# Substitutions in a nanobody designed against an Actinoplanes BON domain-containing protein

The target is a BON domain-containing protein from Actinoplanes.

Target sequence: MHPIRGSDDGGQDADFDVTAWVAGLNADDRLADLAAEELSSDPRIRGSRLEISVQNGVVILQGELESEDAREAARRRAWSLPGIRDVCDVVITPMSGV

Starting nanobody, numbered sequentially along the chain: QVQLVESGGGLVQAGGSLRLSCAASGRTSSIFAMGWFRQAQGKEREFVATIFVILGDTYYTNSVKGRFTISRDDATNTVYLQMNSLKPEDTAIYYCAARTSYTISGDTVPPQEDYWGQGTQVTVSS

Here is the predicted structure of the unmutated complex.
């Protein structure tokens, strides 16, 4: 048996209140920092327009990368990050722009 | 870089409704979340509602659940706060906020940033 849902101080509220967004929820912000650092170090991604944000442990990749190889590298690096829950890949590549 | 302009505030009687609008302009393509905060006189600014652009999820502080609805128009980068069943306790300056993603572009990685509007007053009389 393990705790679930947390966030039950008086409903579902404490987890999604001011601390979740205004304070820059530490876990998501740290994951975004790590993702930005990790992905920006990859030469296959350099010279592209990749946007990175994090919501509840989901790393969201948006923008345009030069190739499917770069897209796959970005996905792989994102999945390697500590604490990640999922990757939402909405990146566009020249081949997918059809 | 991002400018946020709120509108729709005003004076309303308890039980009434108002709709706030927040138009984003400038470099809006990096916005991944938009939301509303409020500050009553003598109090700290508090979270009201947020909407995440990509996943579409919305979140509300407890005191407004069921009464307020946040929504977004993707085509115009405008977020709305529909406020129903207003109470005197909702009286505050309401601020629109936006948070941008990290962007990897060439050799630069601009950081995540928060942008704020100037606020619009909502006053609910009993």
């Amino acid at each position: 048996m393990h705790p679930i849902r947390g966030s039950d101080d008086g409903g579902q509220d404490a987890d999604f209140d001011v601390t979740a967004w205004v304070a820059g929820l530490n876990a998501d912000d740290r994951l975004a920092d790590l993702a930005a650092e990790e992905l920006s170090s990859d030469p296959r991604i350099r010279g592209s327009r990749l946007e990175i944000s994090v919501q509840n442990g989901v790393v969201i990749l948006q923008g345009e990368l030069e190739s499917e190889d770069a897209r796959e590298a970005a996905r792989r690096r994102a999945w390697s990050l500590p604490g990640i829950r999922d990757v939402c890949d909405v990146v566009i590549t020249p081949m997918s722009g059809v | 870089q991002v400018q946020l302009v709120e509108s729709g505030g005003g004076l309303v009687q308890a039980g009434g409704s108002l709709r706030l609008s927040c138009a984003a302009s400038g470099r809006t393509s990096s916005i991944f979340a938009m939301g509303w905060f409020r500050q009553a006189q003598g109090k700290e600014r508090e979270f009201v509602a947020t909407i995440f652009v990509i996943l579409g999820d919305t979140y509300y502080t407890n005191s407004v659940k069921g009464r307020f609805t946040i929504s977004r128009d993707d085509a115009t980068n405008t977020v709305y706060l529909q406020m129903n069943s207003l109470k005197p306790e909702d009286t505050a300056i309401y601020y629109c906020a936006a948070r941008t993603s990290y962007t990897i572009s060439g050799d630069t990685v601009p950081p995540q940033e928060d942008y704020w509007g100037q606020g619009t007053q909502v006053t609910v009389s009993s």

All structures here are computed rather than measured, so every effect on binding is a prediction.

## Trial 1: T to K at position 108

Replacing T with K at nanobody position 108, in CDR3, leaves predicted affinity essentially unchanged. Neither residue makes a lasting contact with the target, so the added charge apparently has nothing to act on. The starting design remains the running best.

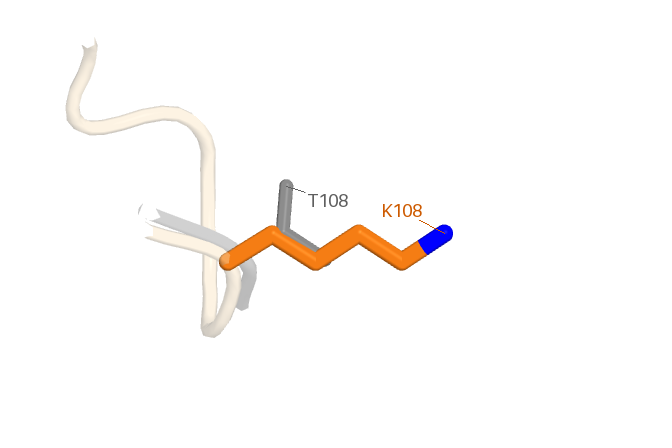
T to K at position 108, with no target residue close enough to draw; close-ups show the old side chain in gray, the new in orange and target residues in blue. Each close-up shows one of several predicted models, with close polar atoms joined by dashes; only those that persist from model to model count as bonds in the text.

## Trial 2: T to I at position 103

With T changed to I at position 103 of CDR3, the design ranks lower. The threonine rests against target E51, whereas the isoleucine lies against R49, and nanobody Y102 gains contact with target I52. Giving up E51 may cost more than these gains return. T103 stays.

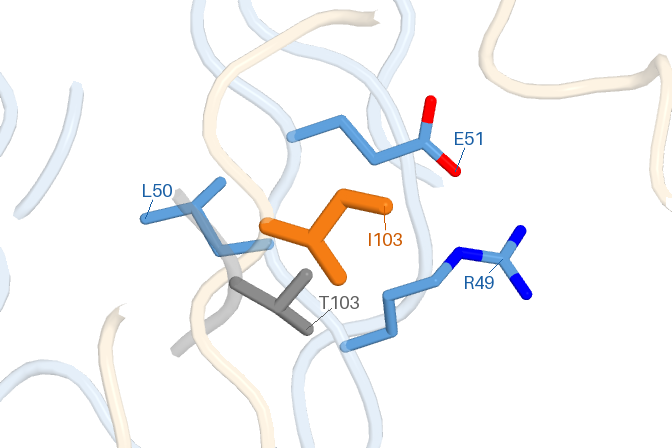
T to I at position 103, with target R49, L50 and E51.

## Trial 3: S to F at position 101

Predicted affinity falls sharply when S becomes F at position 101 of CDR3. The serine sits against S53 on a target strand, but the variant cannot be placed reliably. A large nonpolar ring probably fits poorly on this polar surface, and the substitution is dropped.

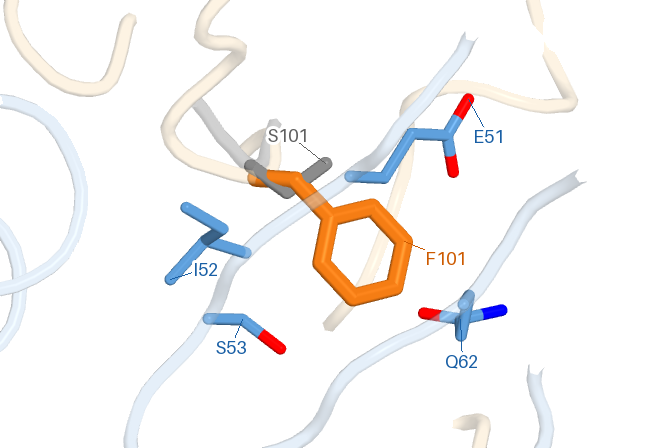
S to F at position 101, laid onto the earlier pose, with target E51, I52, S53 and Q62.

## Trial 4: F to Y at position 52

Changing F to Y at position 52, in CDR2, gives a design that ranks level with the running best. Either ring lies against target Q55. Hydrogen bonds appear from nanobody T103 to target E51 and from nanobody Q112 to target D29, without evident benefit. F52 stays.

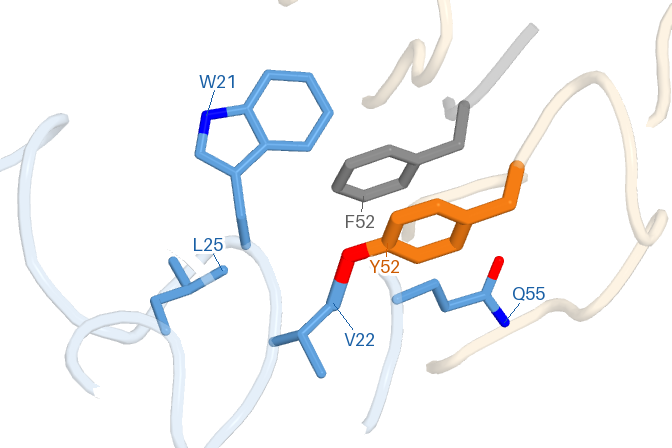
F to Y at position 52, with target W21, V22, L25 and Q55.

## Trial 5: F to S at position 52

The variant with F changed to S at the same CDR2 position is expected to be a weaker binder. Serine hydrogen-bonds to target Q55, but nanobody L55 loses its contact with that glutamine and D57 loses its hydrogen bond to it. The new bond seemingly cannot repay the loosening of its neighbours, and serine is not adopted.

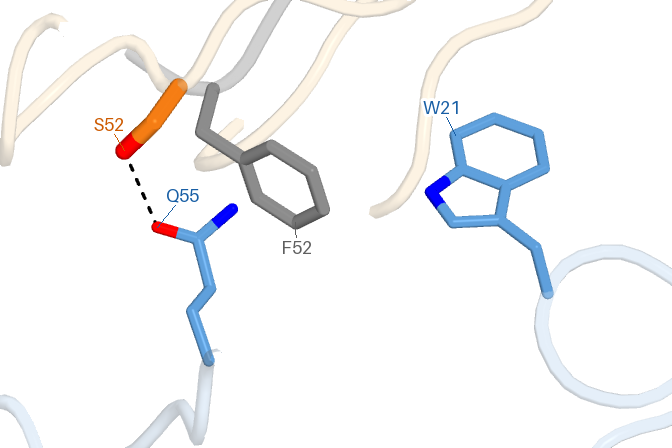
F to S at position 52, with target W21 and Q55.

## Trial 6: F to N at position 32

Substituting F to N at position 32, in CDR1, makes predicted affinity fall steeply. The phenylalanine covers target S53, and with asparagine the model finds no dependable binding arrangement. A small amide probably cannot replace the ring's broad surface. F32 is kept.

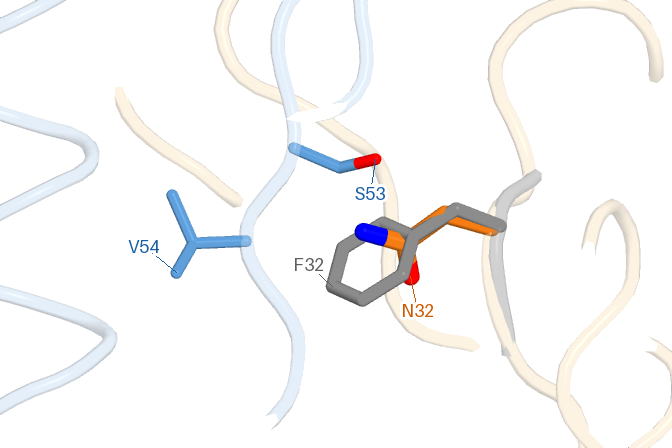
F to N at position 32, laid onto the earlier pose, with target S53 and V54.

## Trial 7: F to L at position 32

With F changed to L at position 32, the design ranks far lower. Its placement is too uncertain to say whether leucine still covers target S53. Since leucine is also hydrophobic, the ring's size or flatness appears to matter. The starting design is still the running best.

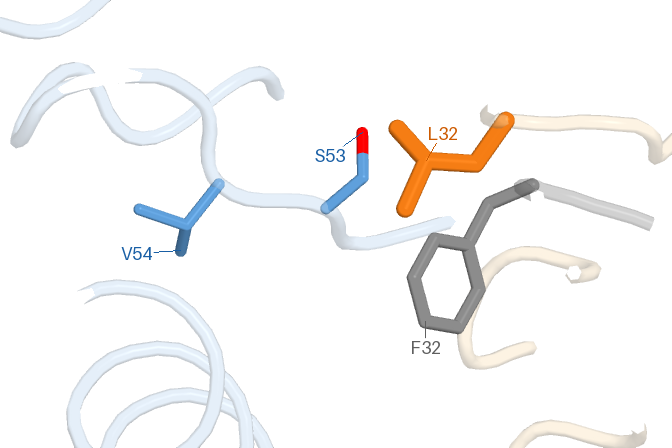
F to L at position 32, with target S53 and V54.

## Trial 8: A to R at position 33 and F to D at position 52

Together, A to R at position 33 of CDR1 and F to D at position 52 of CDR2 make predicted affinity rise. Where alanine only grazes target W21, arginine lies along W21 and L25 and forms a salt bridge with D29. The aspartate keeps contact with target Q55 but comes near the like-charged D28.

The pose shifts. Nanobody I54 and L55 gain backbone hydrogen bonds to target Q55, and F47 meets target V22. In exchange, I54 leaves target Q62, while nanobody D57 and Y59 lose their hydrogen bonds to target Q55 and N56, respectively. Arginine's long stem and charged tip plausibly suit a hydrophobic patch bordered by acid, but neither substitution is tested alone. Both enter the running best.

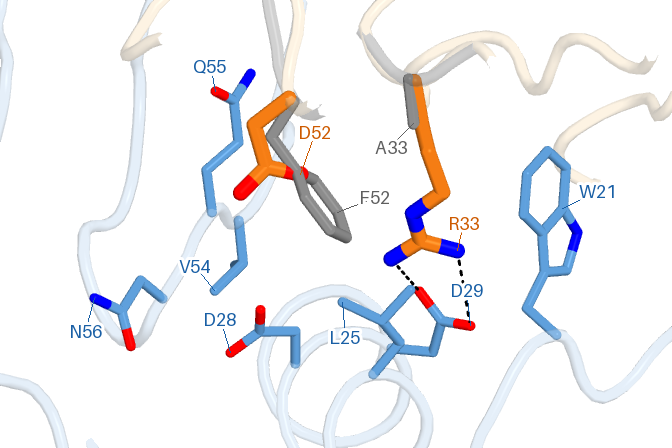
A to R at position 33 and F to D at position 52, with the old binder laid onto the new pose and target W21, L25, D28, D29 and Q55.

## Trial 9: L to T at position 55

A much weaker binder is expected when L becomes T at position 55 of CDR2. The leucine lies across target Q55, V58 and I60 and makes a backbone hydrogen bond to Q55. The variant has no reliable pose, perhaps because threonine is too short and polar to cover this largely hydrophobic patch. L55 stays.

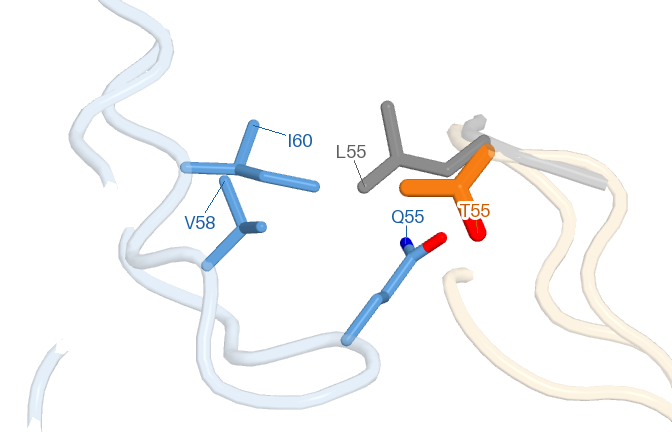
L to T at position 55, laid onto the earlier pose, with target Q55, V58 and I60.

## Trial 10: S to T at position 101

The S to T substitution at position 101 ranks lower than the running best. Serine now only brushes target E51, I52 and S53, and threonine adds just a faint touch of Q62. Its methyl branch may add bulk without a useful interaction, though the contacts do not settle this. It is not retained.

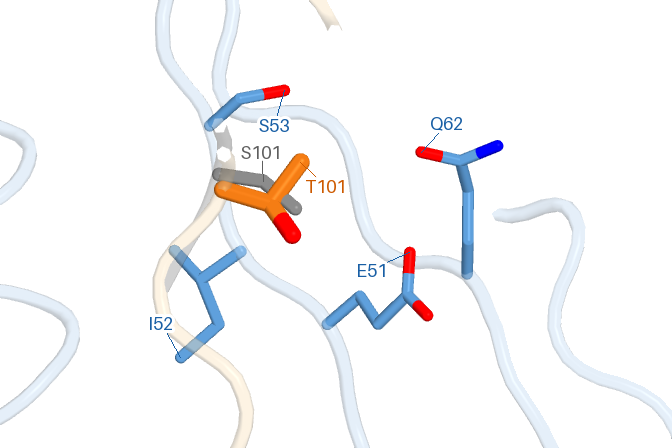
S to T at position 101, with target E51, I52, S53 and Q62.

## Trial 11: T to S at position 58

Predicted affinity falls with T changed to S at position 58 of CDR2. Neither residue touches the target consistently. Nanobody R45, in the framework, loses contact with target V18, but that remote change does not clearly explain the result. T58 stays.

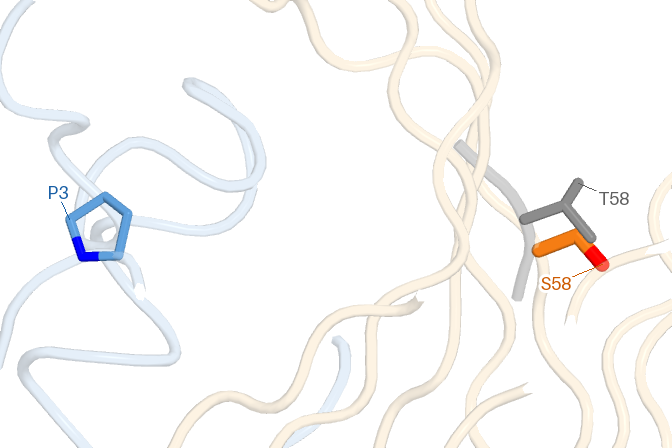
T to S at position 58, with target P3.

## Trial 12: R to L at position 99

Changing R to L at position 99 of CDR3 yields a design that ranks far lower. The arginine lies against target W21, forms a salt bridge with D29 and hydrogen-bonds to the backbone of T19. Leucine keeps none of this. The pose shifts, separating nanobody R45 from target V18 and breaking the backbone bonds of I54 and L55 to target Q55. A long, positive side chain seems to anchor the arrangement, and R99 is kept.

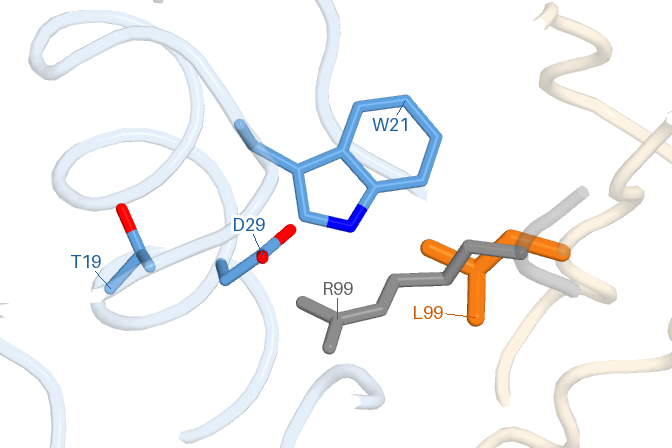
R to L at position 99, with target T19, W21 and D29.

## Trial 13: F to L at position 32

When F to L at position 32 is made in the design carrying R33 and D52, predicted affinity drops steeply. Leucine preserves the contact with target S53 and the backbone hydrogen bond to Q55, but no longer lies against Q55. This supports the inference that the ring's breadth matters. F32 stays.

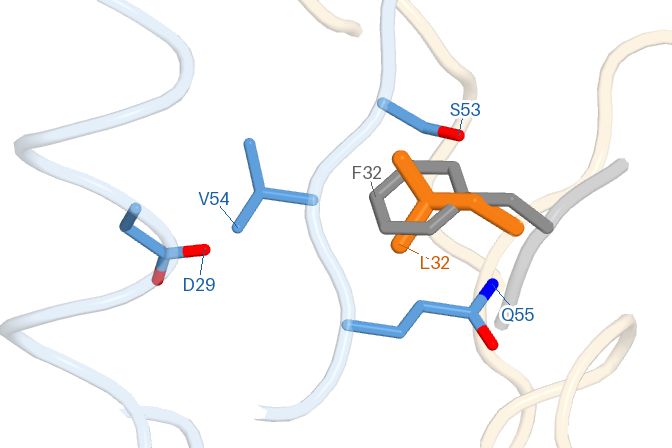
F to L at position 32, with target D29, S53, V54 and Q55.

## Trial 14: S to N at position 101

The design with S changed to N at position 101 is expected to be a stronger binder. Serine merely skims the target strand, whereas asparagine rests against E51 and hydrogen-bonds to E51, S53 and Q62. Its amide can both donate and accept hydrogen bonds, and probably reaches partners that serine and threonine miss. Although nanobody R45 and T50 lose contact with target V18 and W21, respectively, N101 joins the running best.

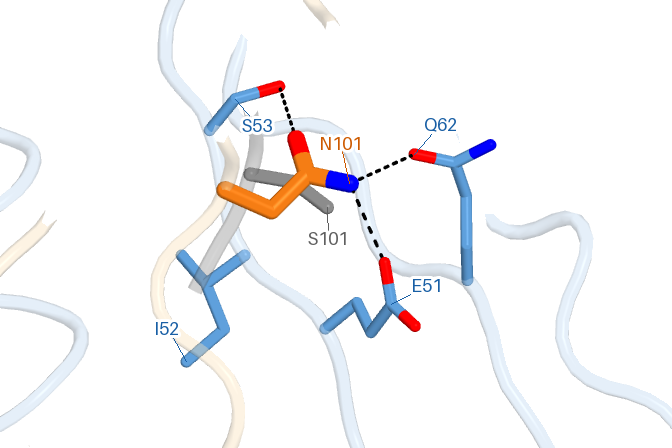
S to N at position 101, with target E51, I52, S53 and Q62.

## Trial 15: T to I at position 103

Made in the design that now includes N101, T to I at position 103 ranks higher. Both residues lie against target R49 and E51, and nanobody R27 comes near the like-charged R49. Isoleucine may cover the nonpolar stems of the two target side chains better. Unlike in trial 2, it keeps E51, which could explain the reversal, though the intervening substitutions are not tested separately for this effect. I103 is carried forward.

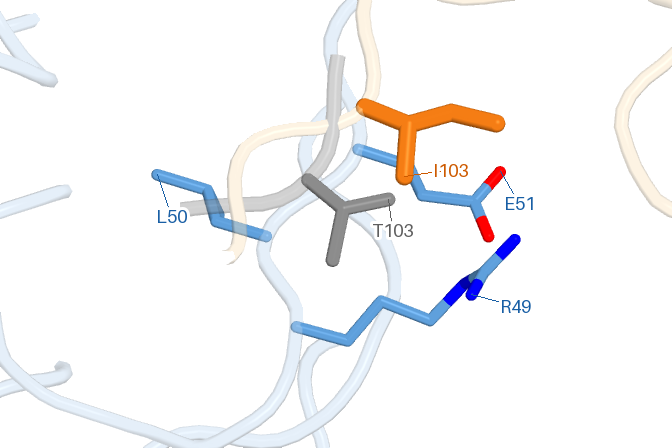
T to I at position 103, with target R49, L50 and E51.

## Trial 16: Y to R at position 59 and I to R at position 104

Combining Y to R at position 59 of CDR2 with I to R at position 104 of CDR3 makes predicted affinity fall heavily. The tyrosine rests on target L25. The isoleucine sits against helix residues A36 and S40 while its backbone pairs with target L50. The variant cannot be positioned with confidence. Charge may be unwelcome at either site, but the effects cannot be separated, and both substitutions are dropped.

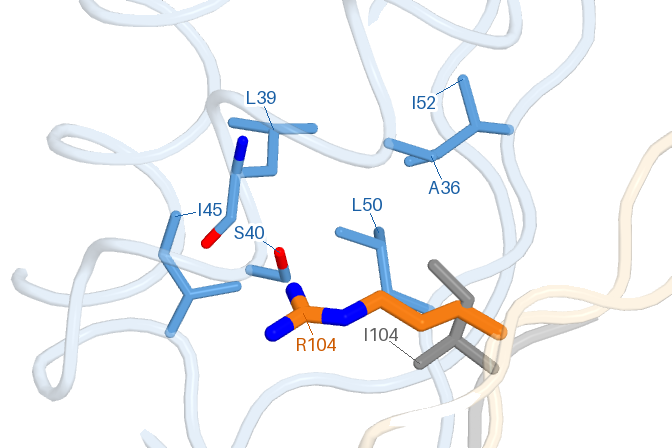
I to R at position 104, with target A36, L39, S40, I45, L50 and I52.

## Trial 17: V to Y at position 53 and D to I at position 114

A far weaker binder is expected from V to Y at position 53 of CDR2 together with D to I at position 114 of CDR3. Tyrosine, like valine, only grazes target Q55. The aspartate lightly touches target V18 and W21, whereas isoleucine settles against V22.

The pose shifts, and nanobody T50, Y102 and I104 gain contacts with target W21, I52 and L39, respectively. Nanobody D52 moves away from target D28, but R33 loses both target L25 and its salt bridge with D29. That loss may outweigh the gains, though neither substitution can be singled out. Neither is kept.

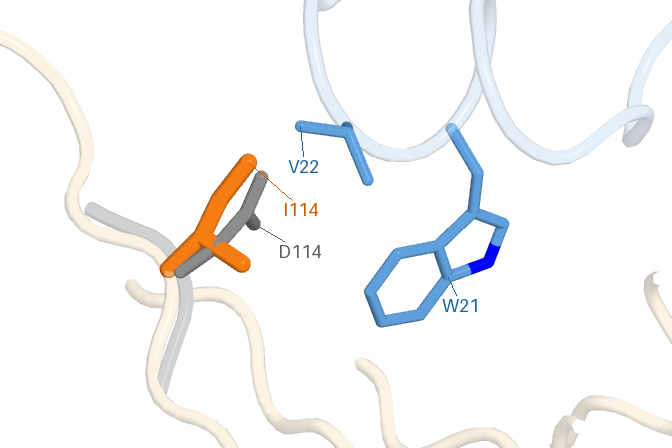
D to I at position 114, with the old binder laid onto the new pose and target W21 and V22.

## Trial 18: R to K at position 99 and D to E at position 114

Predicted affinity holds roughly steady with R to K at position 99 and D to E at position 114, both in CDR3. Lysine keeps the salt bridge with target D29 but gives up arginine's contacts with V18 and W21. Glutamate makes no lasting contact, and nanobody W116 leaves target F16. Set beside the leucine variant, this suggests that charge matters most at position 99. The running best is unchanged.

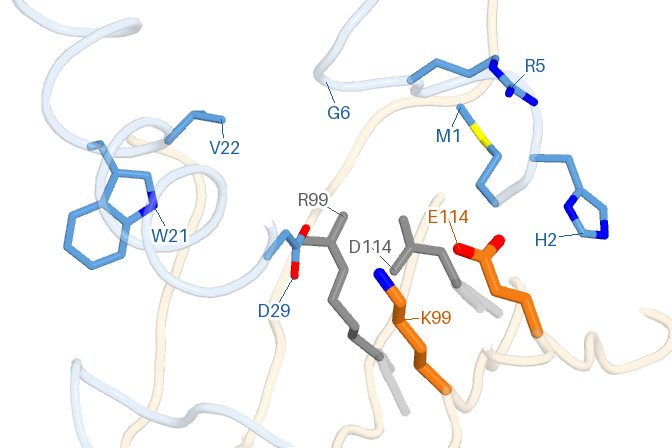
R to K at position 99 and D to E at position 114, with target W21, V22 and D29 among the residues drawn.

## Trial 19: E to P at position 113 and Y to R at position 115

With E changed to P at position 113 and Y to R at position 115, both in CDR3, the design ranks far lower. Neither original residue steadily touches the target, and the variant has no trustworthy pose, so contacts offer no explanation. Either change might disturb the loop's shape. Both are discarded.

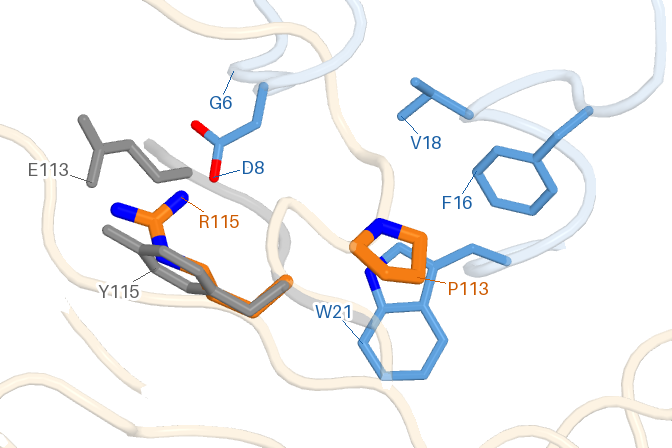
E to P at position 113 and Y to R at position 115, laid onto the earlier pose, with target F16, V18 and W21 among the residues drawn.

## The final design

The best design is that of trial 15, carrying A to R at position 33, F to D at position 52, S to N at position 101 and T to I at position 103. It ranks far higher than the start, and its interface is modelled with confidence.

Final sequence: QVQLVESGGGLVQAGGSLRLSCAASGRTSSIFRMGWFRQAQGKEREFVATIDVILGDTYYTNSVKGRFTISRDDATNTVYLQMNSLKPEDTAIYYCAARTNYIISGDTVPPQEDYWGQGTQVTVSS

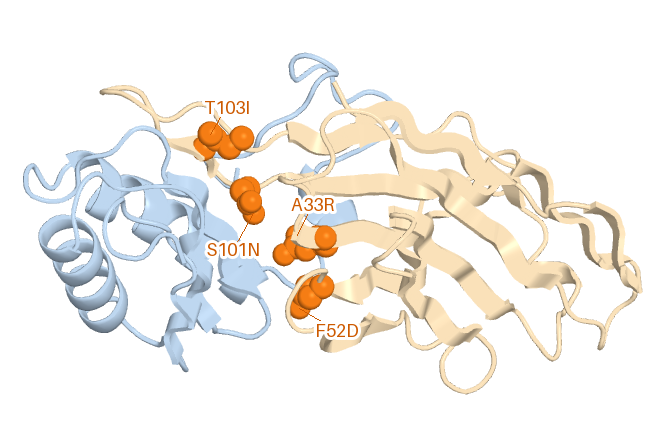
The final complex, with the target in pale blue, the binder in pale orange and side chains that differ from the start as orange spheres.

## What this target wants from a binder

Around target W21, L25 and D29, the predictions favor long, positive side chains. Nanobody R33 and R99 both lie against W21 and pair with D29, although R33 is only tested alongside D52. Lysine appears tolerable at position 99, at least with E114. Framework residues F37, R45 and W116 cover target F16 nearby.

Along the target strand from L50 to Q55, the predictions favor backbone pairing supported by well-fitted side chains. Nanobody Y102 and I104 pair with target I52 and L50 while resting against the neighbouring helix, and I54 and L55 make backbone bonds to Q55. Position 32 prefers phenylalanine over target S53 and Q55, and position 55 prefers leucine over V58 and I60. Position 101 does best with an amide that reaches target E51 and Q62. Isoleucine at position 103 helps in the later design, where it touches both R49 and E51.

The predictions disfavor smaller residues at positions 32 and 55, loss of charge at 99, and a ring or methyl branch at 101. They also caution against changes that pull R33 off target D29, and against assuming that residues outside the interface, such as nanobody T58, are free to vary.